The target is the ribosomal processing cysteine protease Prp from Eubacteriales.

Target sequence: MTQITELYRDNELIGFRVGGHANYSIPGRDIVCAAISALTINTINSIGELSDAEMEIQEGLNGNIQYCVVSKPDIITHTLLKAALIGYKNIAEQYPENVSIVERR

Starting nanobody binder, numbered sequentially along the chain: QVQLQESGGGLVQAGGSLRLSCAVSGIKISYYIMYWYRQAPGKQRELVAIITQTGETTYADSAKGRFTISRDNTKNTVYLQMDNLKPEDTAVYYCNARLLIADYWGQGTQVTVSS

A model of the two together, with the target as the first chain:
């Protein structure tokens, strides 16, 4: 089960933690993990290319990653993070046994 | 459009030093885990050094104490300082950037250490 945790500062979305156990021996779960990874990479790269935001990124074991904006968010950064959240929620709705969204903190 | 361009290789006598550079465009290196690898003729490519997004470094046993990986985020450039070079260090050196499944490689720079 992959968990996607929304990260907030002052009640404003600033990033995500993506983690949990991926079982690559189950058919179809690799596709979901790839989709989440592609969305995550695109969001990080888009924030870097399209904004002046400073980000803190930390990768852990098994594809675990946390990324958050550490500078003051602007409209570009906020929009890209909200777009990522829309994408994560859509994946979780289609694959509720593989992905869950944890709202806060 | 992501490009990794290594430079700084060449011929050097044993005991000498070289500094390799990897100039990166199209991504911010601080978002990626950056690697140096090398491949000697007839051998498999091997890890040399790692610098993570948080700046933590790791070295292969063959590089410890002689090589130093570093980065300059404002120049978007990764470095490998190689000291006390040995003929066994002769190889093509590659820069690599990884973020999750994203994986980018440079074309490599030749390092030749003569005895």
């Amino acid at each position: 089960m992959t968990q996607i945790t929304e990260l907030y500062r002052d009640n404003e979305l600033i990033g995500f933690r993506v983690g949990g156990h991926a079982n690559y021996s189950i058919p179809g779960r690799d596709i979901v993990c790839a989709a989440i990874s592609a969305l995550t990479i695109n969001t990080i790269n888009s924030i870097g290319e399209l904004s002046d935001a400073e980000m803190e990124i930390q990768e852990g074991l098994n594809g675990n990653i946390q990324y958050c904006v550490v500078s003051k968010p602007d409209i570009i950064t906020h929009t890209l993070l909200k777009a990522a959240l829309i994408g994560y929620k859509n994946i979780a709705e289609q694959y509720p046994e593989n992905v869950s969204i944890v709202e806060r903190r | 459009q992501v490009q990794l361009q290594e430079s700084g290789g060449g011929l050097v006598q044993a005991g000498g030093s070289l500094r390799l550079s990897c100039a990166v465009s199209g991504i911010k290196i601080s978002y990626y885990i950056m690697y140096w690898y090398r491949q000697a003729p007839g051998k498999q490519r091997e890890l040399v050094a790692i610098i993570t997004q948080t700046g933590e470094t790791t070295y292969a046993d063959s590089a410890k104490g002689r090589f130093t990986i570093s980065r300059d985020n404002t120049k978007n450039t990764v470095y490998l300082q190689m000291d006390n070079l040995k003929p066994e260090d002769t190889a093509v050196y590659y820069c690599n950037a990884r973020l999750l499944i994203a994986d980018y490689w440079g074309q490599g720079t030749q390092v030749t250490v003569s005895s």

All structures and binding outcomes here are computed predictions, with no experimental measurements behind them.

## Variant 1: Leu99→Arg

Modeling suggests that, upon Leu99→Arg, the binder loses much of its affinity for the target. In the starting design, this CDR3 leucine rests against Ile41 and Ile44 on a target helix. With arginine, no reliable binding arrangement emerges, probably because a long, charged side chain suits that hydrophobic surface poorly. The starting design remains the parent sequence, the best so far and the basis for further swaps.

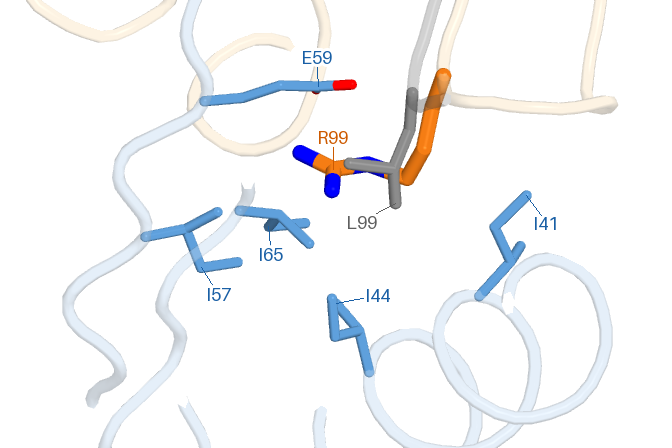
Leu99→Arg near target Ile41, Ile44 and Glu59, with the old side chain in gray, the new one in orange and target residues in blue. Throughout, dashed lines are the polar contacts of just the one model drawn; the discussion ignores those that don't recur across predictions.

## Variant 2: Arg98→Pro

Against the parent sequence, Arg98→Pro is predicted to be far weaker. The CDR3 arginine only grazes target Glu59, so lost contacts hardly explain why the variant cannot be placed with confidence. Proline restricts the backbone and removes an amide hydrogen, which may distort the adjoining binding loop. Arg98 stays.

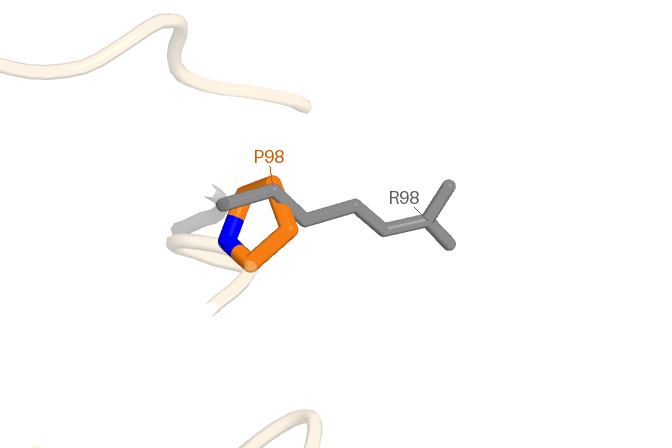
Arg98→Pro laid onto the earlier design's pose, with no target residue close enough to be drawn.

## Variant 3: Tyr32→Ala

Versus the parent sequence, the Tyr32→Ala variant is expected to be the weaker binder. Tyr32 in CDR1 hydrogen-bonds to Asn45 on the target helix, whereas alanine makes no lasting contact. Binder Lys28 also loses its hydrogen bond to the target's Gly48 backbone. Leu100 gains packing against target Glu59, but this apparently does not compensate, and tyrosine is kept.

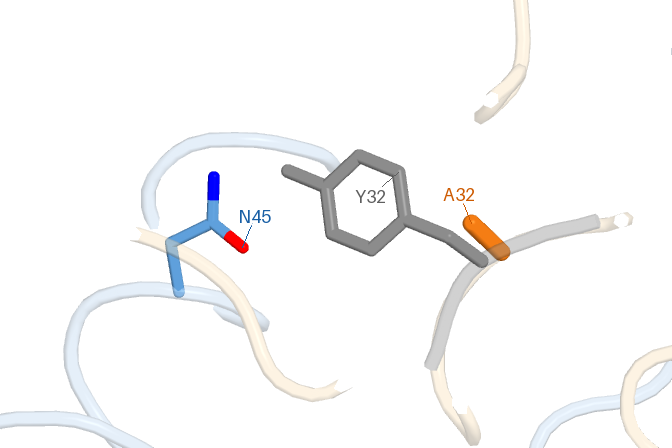
Tyr32→Ala beside target Asn45.

## Variant 4: Tyr32→Arg/Leu100→Asn/Ile101→Leu

Relative to the parent sequence, Tyr32→Arg/Leu100→Asn/Ile101→Leu is predicted to bind worse. The parent's Leu100, in CDR3, nestles among target Ser37, Thr40, Ile41, Gly63 and Ile65, and its backbone hydrogen-bonds to Glu59. The variant sits differently: Asn100 packs against target Asn42 and bonds to its backbone, residue 101 moves from target Ser37 to Ala38, and Arg32 only brushes Asn45. A polar residue may be a poor substitute for Leu100, but the effects cannot be separated. None of the swaps is kept.

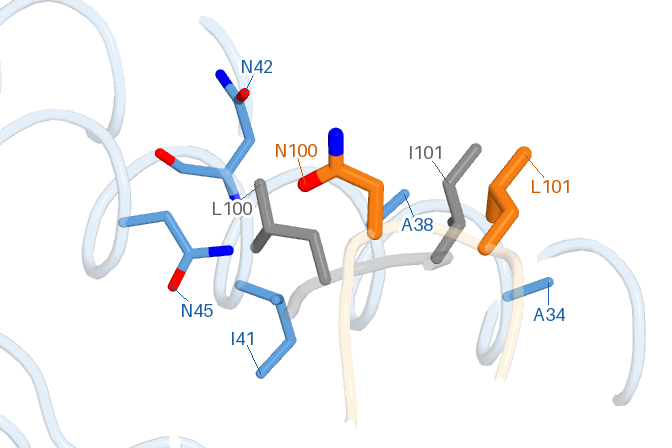
Leu100→Asn/Ile101→Leu near target Ala38, Ile41 and Asn42, with the old binder laid onto the new pose.

## Variant 5: Tyr31→Phe/Thr57→Ile/Ala102→Gln

The model indicates that Tyr31→Phe/Thr57→Ile/Ala102→Gln strengthens the interface with the target. Phe31 in CDR1 covers the same target residues as tyrosine (Ile44, Gly48, Met55 and Ile57), a largely nonpolar patch that seems not to need the hydroxyl. Gln102 in CDR3 touches target Ile41, as alanine does, and binder position 57 in CDR2 has no steady contact before or after. Leu100 gains packing against target Glu59. No single swap can be credited, and all three enter the parent sequence.

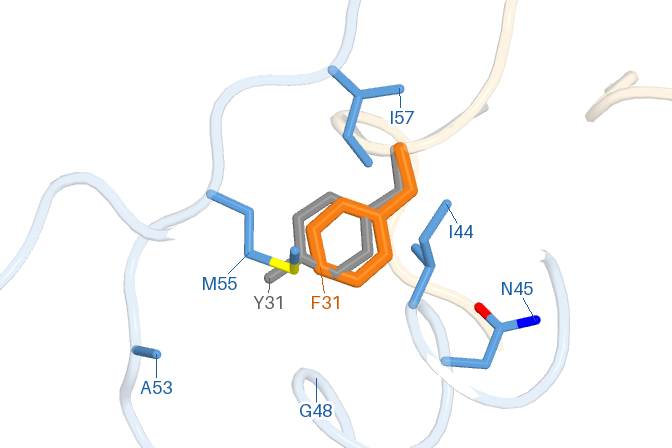
Tyr31→Phe among target Ile44, Gly48, Met55 and Ile57.

## Variant 6: Ile101→Glu

With Ile101→Glu, predicted affinity improves over the parent sequence. The CDR3 isoleucine merely leans on Ser37 of the target helix, whereas glutamate hydrogen-bonds to it. A carboxylate is a good acceptor for a serine hydroxyl, which plausibly accounts for the gain. Glu101 is carried forward.

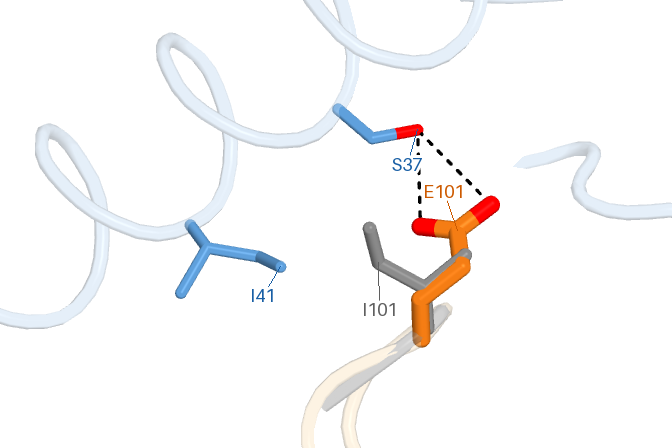
Ile101→Glu beside target Ser37 and Ile41.

## Variant 7: Thr54→Ser

Modeling suggests that, upon Thr54→Ser, the binder retains about the same affinity. Thr54 in CDR2 packs against Gln58 on a target strand, while serine, lacking the methyl group, only skims target Ile57. That packing therefore seems to contribute little. With no clear gain, threonine stays.

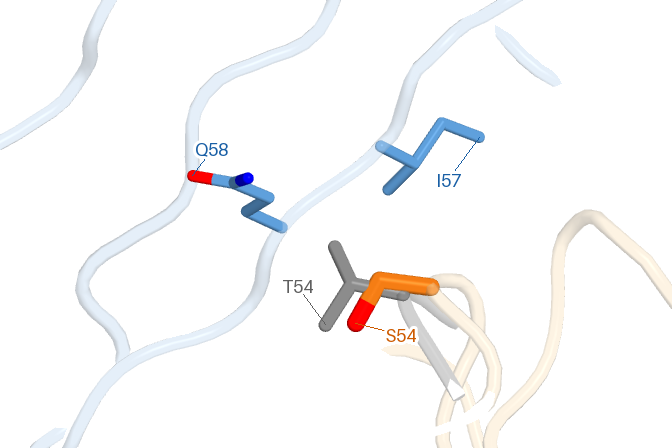
Thr54→Ser near target Ile57 and Gln58.

## Variant 8: Tyr32→Trp/Leu99→Phe/Leu100→Met

Against the parent sequence, Tyr32→Trp/Leu99→Phe/Leu100→Met is computed to be much weaker. The swaps replace both the binder's hydrogen-bond partner for target Asn45 and the leucines around target Ile41, and no dependable pose results. The new side chains are all hydrophobic, so their size or shape may be at fault, though this variant cannot show which matters. The parent is unchanged.

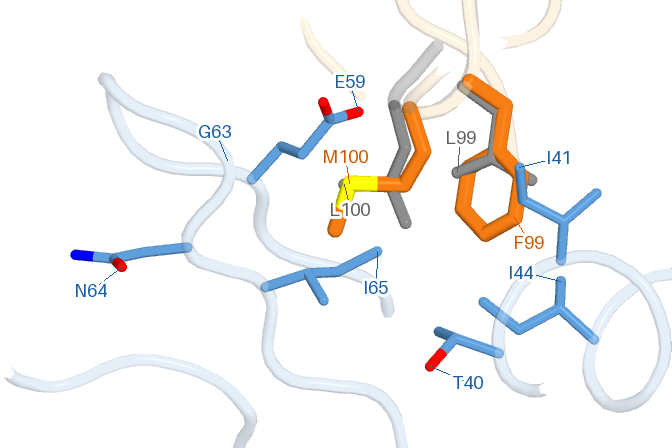
Leu99→Phe/Leu100→Met laid onto the earlier design's pose, near target Thr40, Ile41, Ile44 and Ile65.

## Variant 9: Tyr32→Ile

Versus the parent sequence, the Tyr32→Ile variant is predicted to be by far the weaker binder. Isoleucine has no polar side-chain group to offer target Asn45 and makes no stable contact. The parent's hydrogen bonds from Lys28 to the target's Gly48 backbone and from Gln102 to Asn45 also disappear. As with alanine, the loss spreads beyond position 32, suggesting that tyrosine helps seat the binder along the helix. Tyr32 is retained.

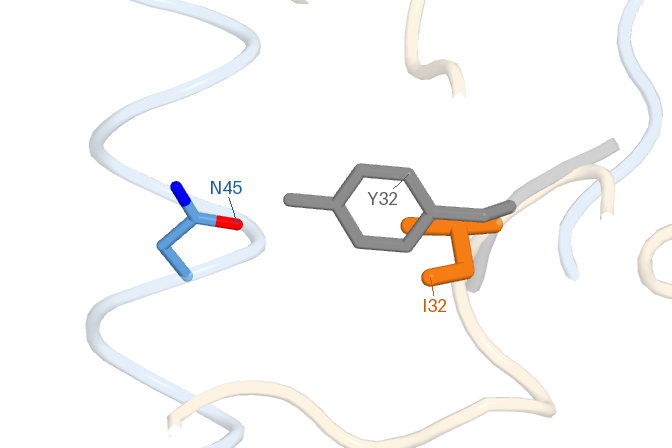
Tyr32→Ile beside target Asn45.

## Variant 10: Ile33→Val/Leu99→Phe/Leu100→Phe

Relative to the parent sequence, Ile33→Val/Leu99→Phe/Leu100→Phe is expected to bind far worse. The swaps shorten the CDR1 residue lying against target Glu59 and put rigid rings in place of both CDR3 leucines. The resulting pose is too uncertain to assign contacts. Crowding around target Ile41 is plausible, but no swap is isolated and none is adopted.

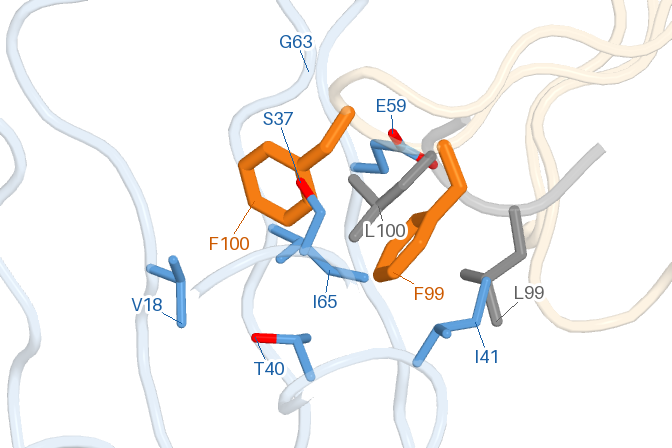
Leu99→Phe/Leu100→Phe near target Ser37, Thr40, Ile41 and Ile65.

## Variant 11: Ile33→Arg

The model indicates that Ile33→Arg leaves the interface about as strong as before. Arginine preserves isoleucine's packing against target Glu59 and adds a salt bridge to it, while binder Leu100 loses its packing on that residue. This loss, or the cost of stripping water from the charges, may offset the new pairing. Ile33 remains in the parent sequence.

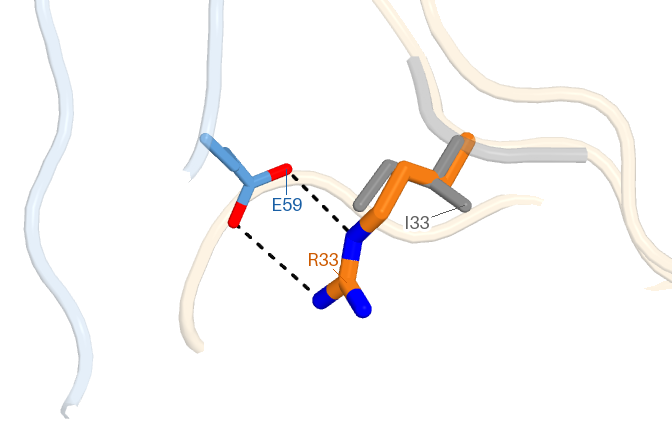
Ile33→Arg beside target Glu59.

## Variant 12: Phe31→Asn/Leu99→Ile/Leu100→Asp

With Phe31→Asn/Leu99→Ile/Leu100→Asp, predicted affinity falls far below that of the parent sequence. No trustworthy complex is obtained. Asparagine replaces the ring covering target Met55 and Ile57, isoleucine alters the shape presented to Ile41 and Ile44, and aspartate puts a negative charge where leucine contacts Ile65 and Glu59. Any of these could contribute, and all are discarded.

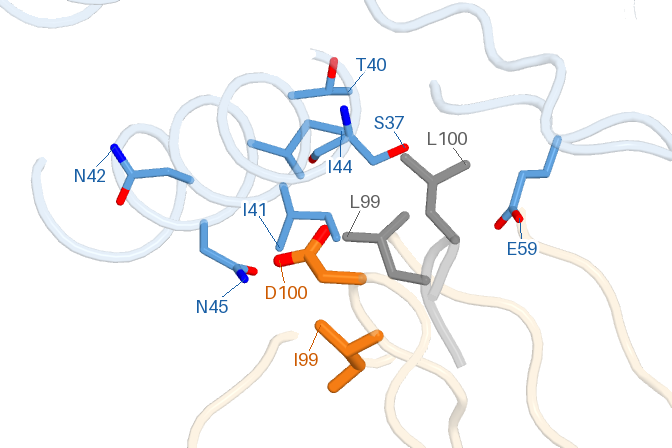
Leu99→Ile/Leu100→Asp laid onto the earlier design's pose, near target Thr40, Ile41, Ile44 and Glu59.

## Variant 13: Leu100→Tyr

Modeling suggests that, upon Leu100→Tyr, the binder loses affinity for the target. Tyrosine occupies the same site among target Ser37, Thr40, Ile41, Gly63 and Ile65, and adds a hydrogen bond to the Gly63 backbone. However, it gives up both the packing and the backbone hydrogen bond with Glu59. Binder Leu99 also loses contact with Ile41, and Lys28 loses its bond to Gly48. The larger ring appears to fit only by shifting its neighbors, so Leu100 stays.

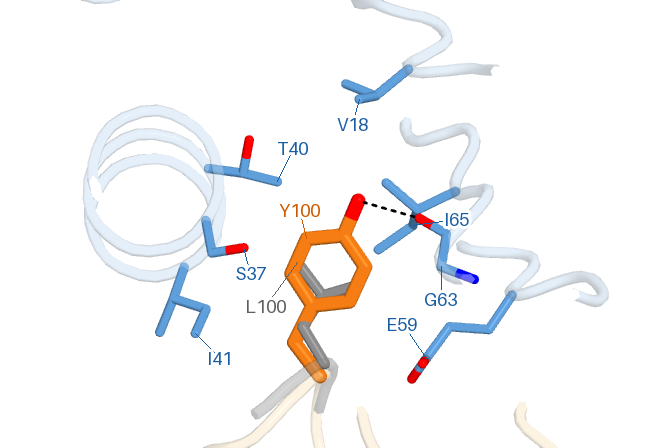
Leu100→Tyr among target Ser37, Thr40, Ile41, Glu59, Gly63 and Ile65.

## Variant 14: Leu99→Phe

Against the parent sequence, Leu99→Phe is predicted to be far weaker. Leucine's fit against target Ile41 and Ile44 gives way to an unreliable pose. Together with the arginine result, this suggests that the site has little room for a larger residue, even a hydrophobic one. This swap alone could account for the losses in variants 8 and 10, which therefore say little about their other swaps. Leucine is kept.

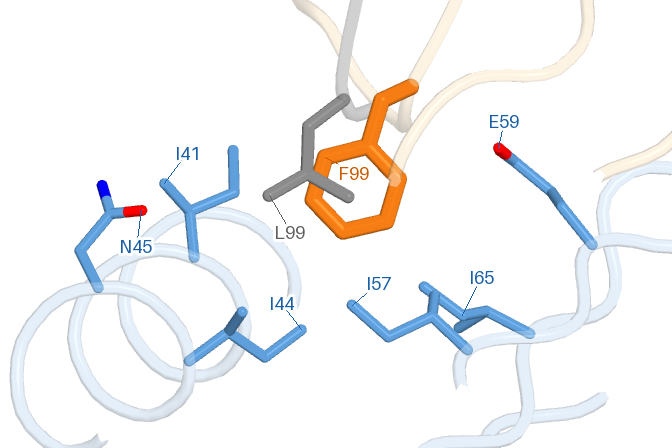
Leu99→Phe near target Ile41, Ile44 and Asn45.

## Variant 15: Phe31→Gly/Tyr32→Asp/Ile33→Thr

Versus the parent sequence, the Phe31→Gly/Tyr32→Asp/Ile33→Thr variant is expected to be a much weaker binder. The swaps remove the ring over the target's Met55 patch, shorten the partner for Asn45 and shrink the residue against Glu59. No convincing pose remains, probably because CDR1 loses much of its contact surface at once. The individual effects are unresolved, and the parent stands.

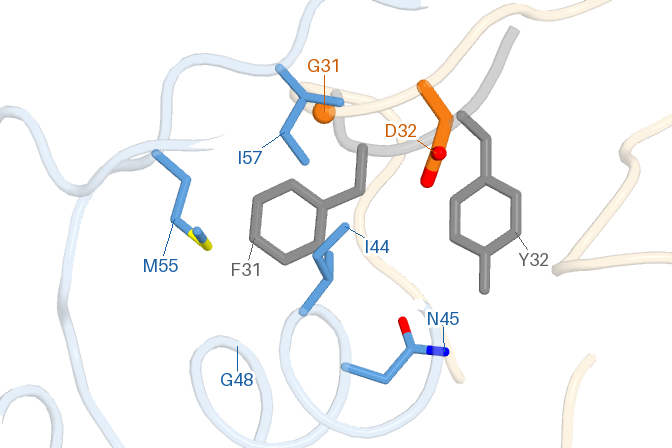
Phe31→Gly/Tyr32→Asp laid onto the earlier design's pose, near target Ile44, Asn45, Met55 and Ile57.

## Variant 16: Ile29→Ala

Relative to the parent sequence, Ile29→Ala is predicted to bind better. Neither residue makes steady contact with the target from this CDR1 position, so the contacts do not explain the gain. An indirect effect on loop shape is possible. Ala29 joins the parent sequence.

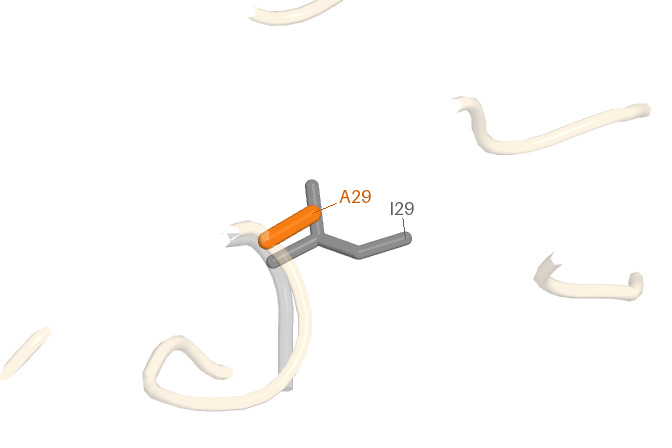
Ile29→Ala, with no target residue close enough to be drawn.

## Variant 17: Tyr32→Met/Thr54→Ile/Glu101→Leu

The model indicates that Tyr32→Met/Thr54→Ile/Glu101→Leu greatly weakens the interface. Met32 loses the hydrogen bond to target Asn45, and Leu101 trades the bond to Ser37 for packing against Ser37 and Ile41. Ile54 touches target Gln58, as threonine does. Binder Lys28 and Leu99 also lose their packing on Gly48 and Ile41, respectively. The missing hydrogen bonds are a likely cause, consistent with the single swaps at positions 32 and 101, but their shares are unknown. None of these swaps is kept.

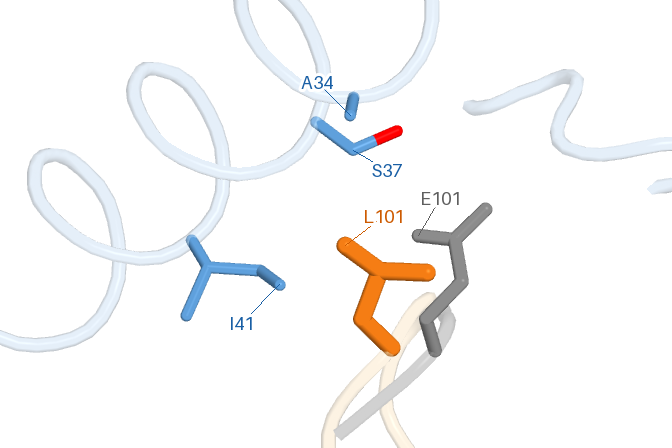
Glu101→Leu near target Ala34, Ser37 and Ile41.

## Final design and target preferences

The best design overall is variant 16, carrying Ile29→Ala/Tyr31→Phe/Thr57→Ile/Ile101→Glu/Ala102→Gln. It is predicted to bind far better than the starting design, with a confidently modeled interface.

Final sequence: QVQLQESGGGLVQAGGSLRLSCAVSGIKASFYIMYWYRQAPGKQRELVAIITQTGEITYADSAKGRFTISRDNTKNTVYLQMDNLKPEDTAVYYCNARLLEQDYWGQGTQVTVSS

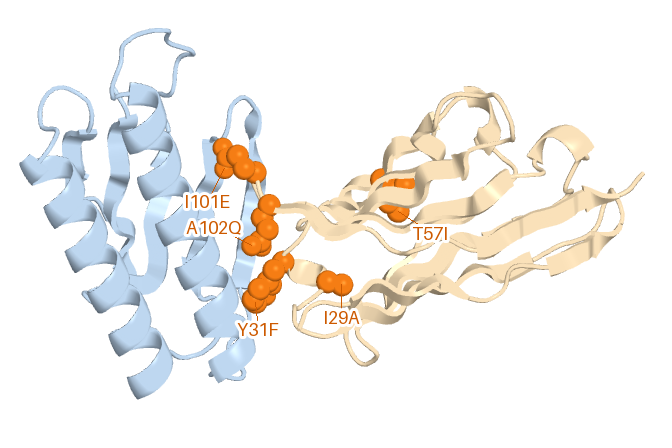
The whole final complex, with the target in pale blue, the binder in pale orange and side chains that differ from the start as orange spheres.

The predictions favor a closely fitted hydrophobic center spanning the target's helix and neighboring strands. Binder Leu99 covers target Ile41 and Ile44, while Leu100 sits among Thr40, Ile41, Gly63 and Ile65 with its backbone bonded to Glu59. An aromatic ring at position 31, phenylalanine in the best design, covers Ile44, Gly48, Met55 and Ile57.

Around this center, the predictions favor hydrogen-bonding side chains: Tyr32 for target Asn45 and Glu101 for Ser37. Gln102 also bonds to Asn45 and Gln53 to Glu59, though neither is tested alone. Position 33 accepts isoleucine or arginine, position 54 accepts threonine or serine, and alanine is preferred over isoleucine at position 29, away from the contacts.

The predictions argue against proline at 98, arginine or phenylalanine at 99, tyrosine at 100, and aliphatic replacements for Tyr32. An added hydrogen bond or salt bridge does not ensure a predicted gain when existing contacts are lost in exchange.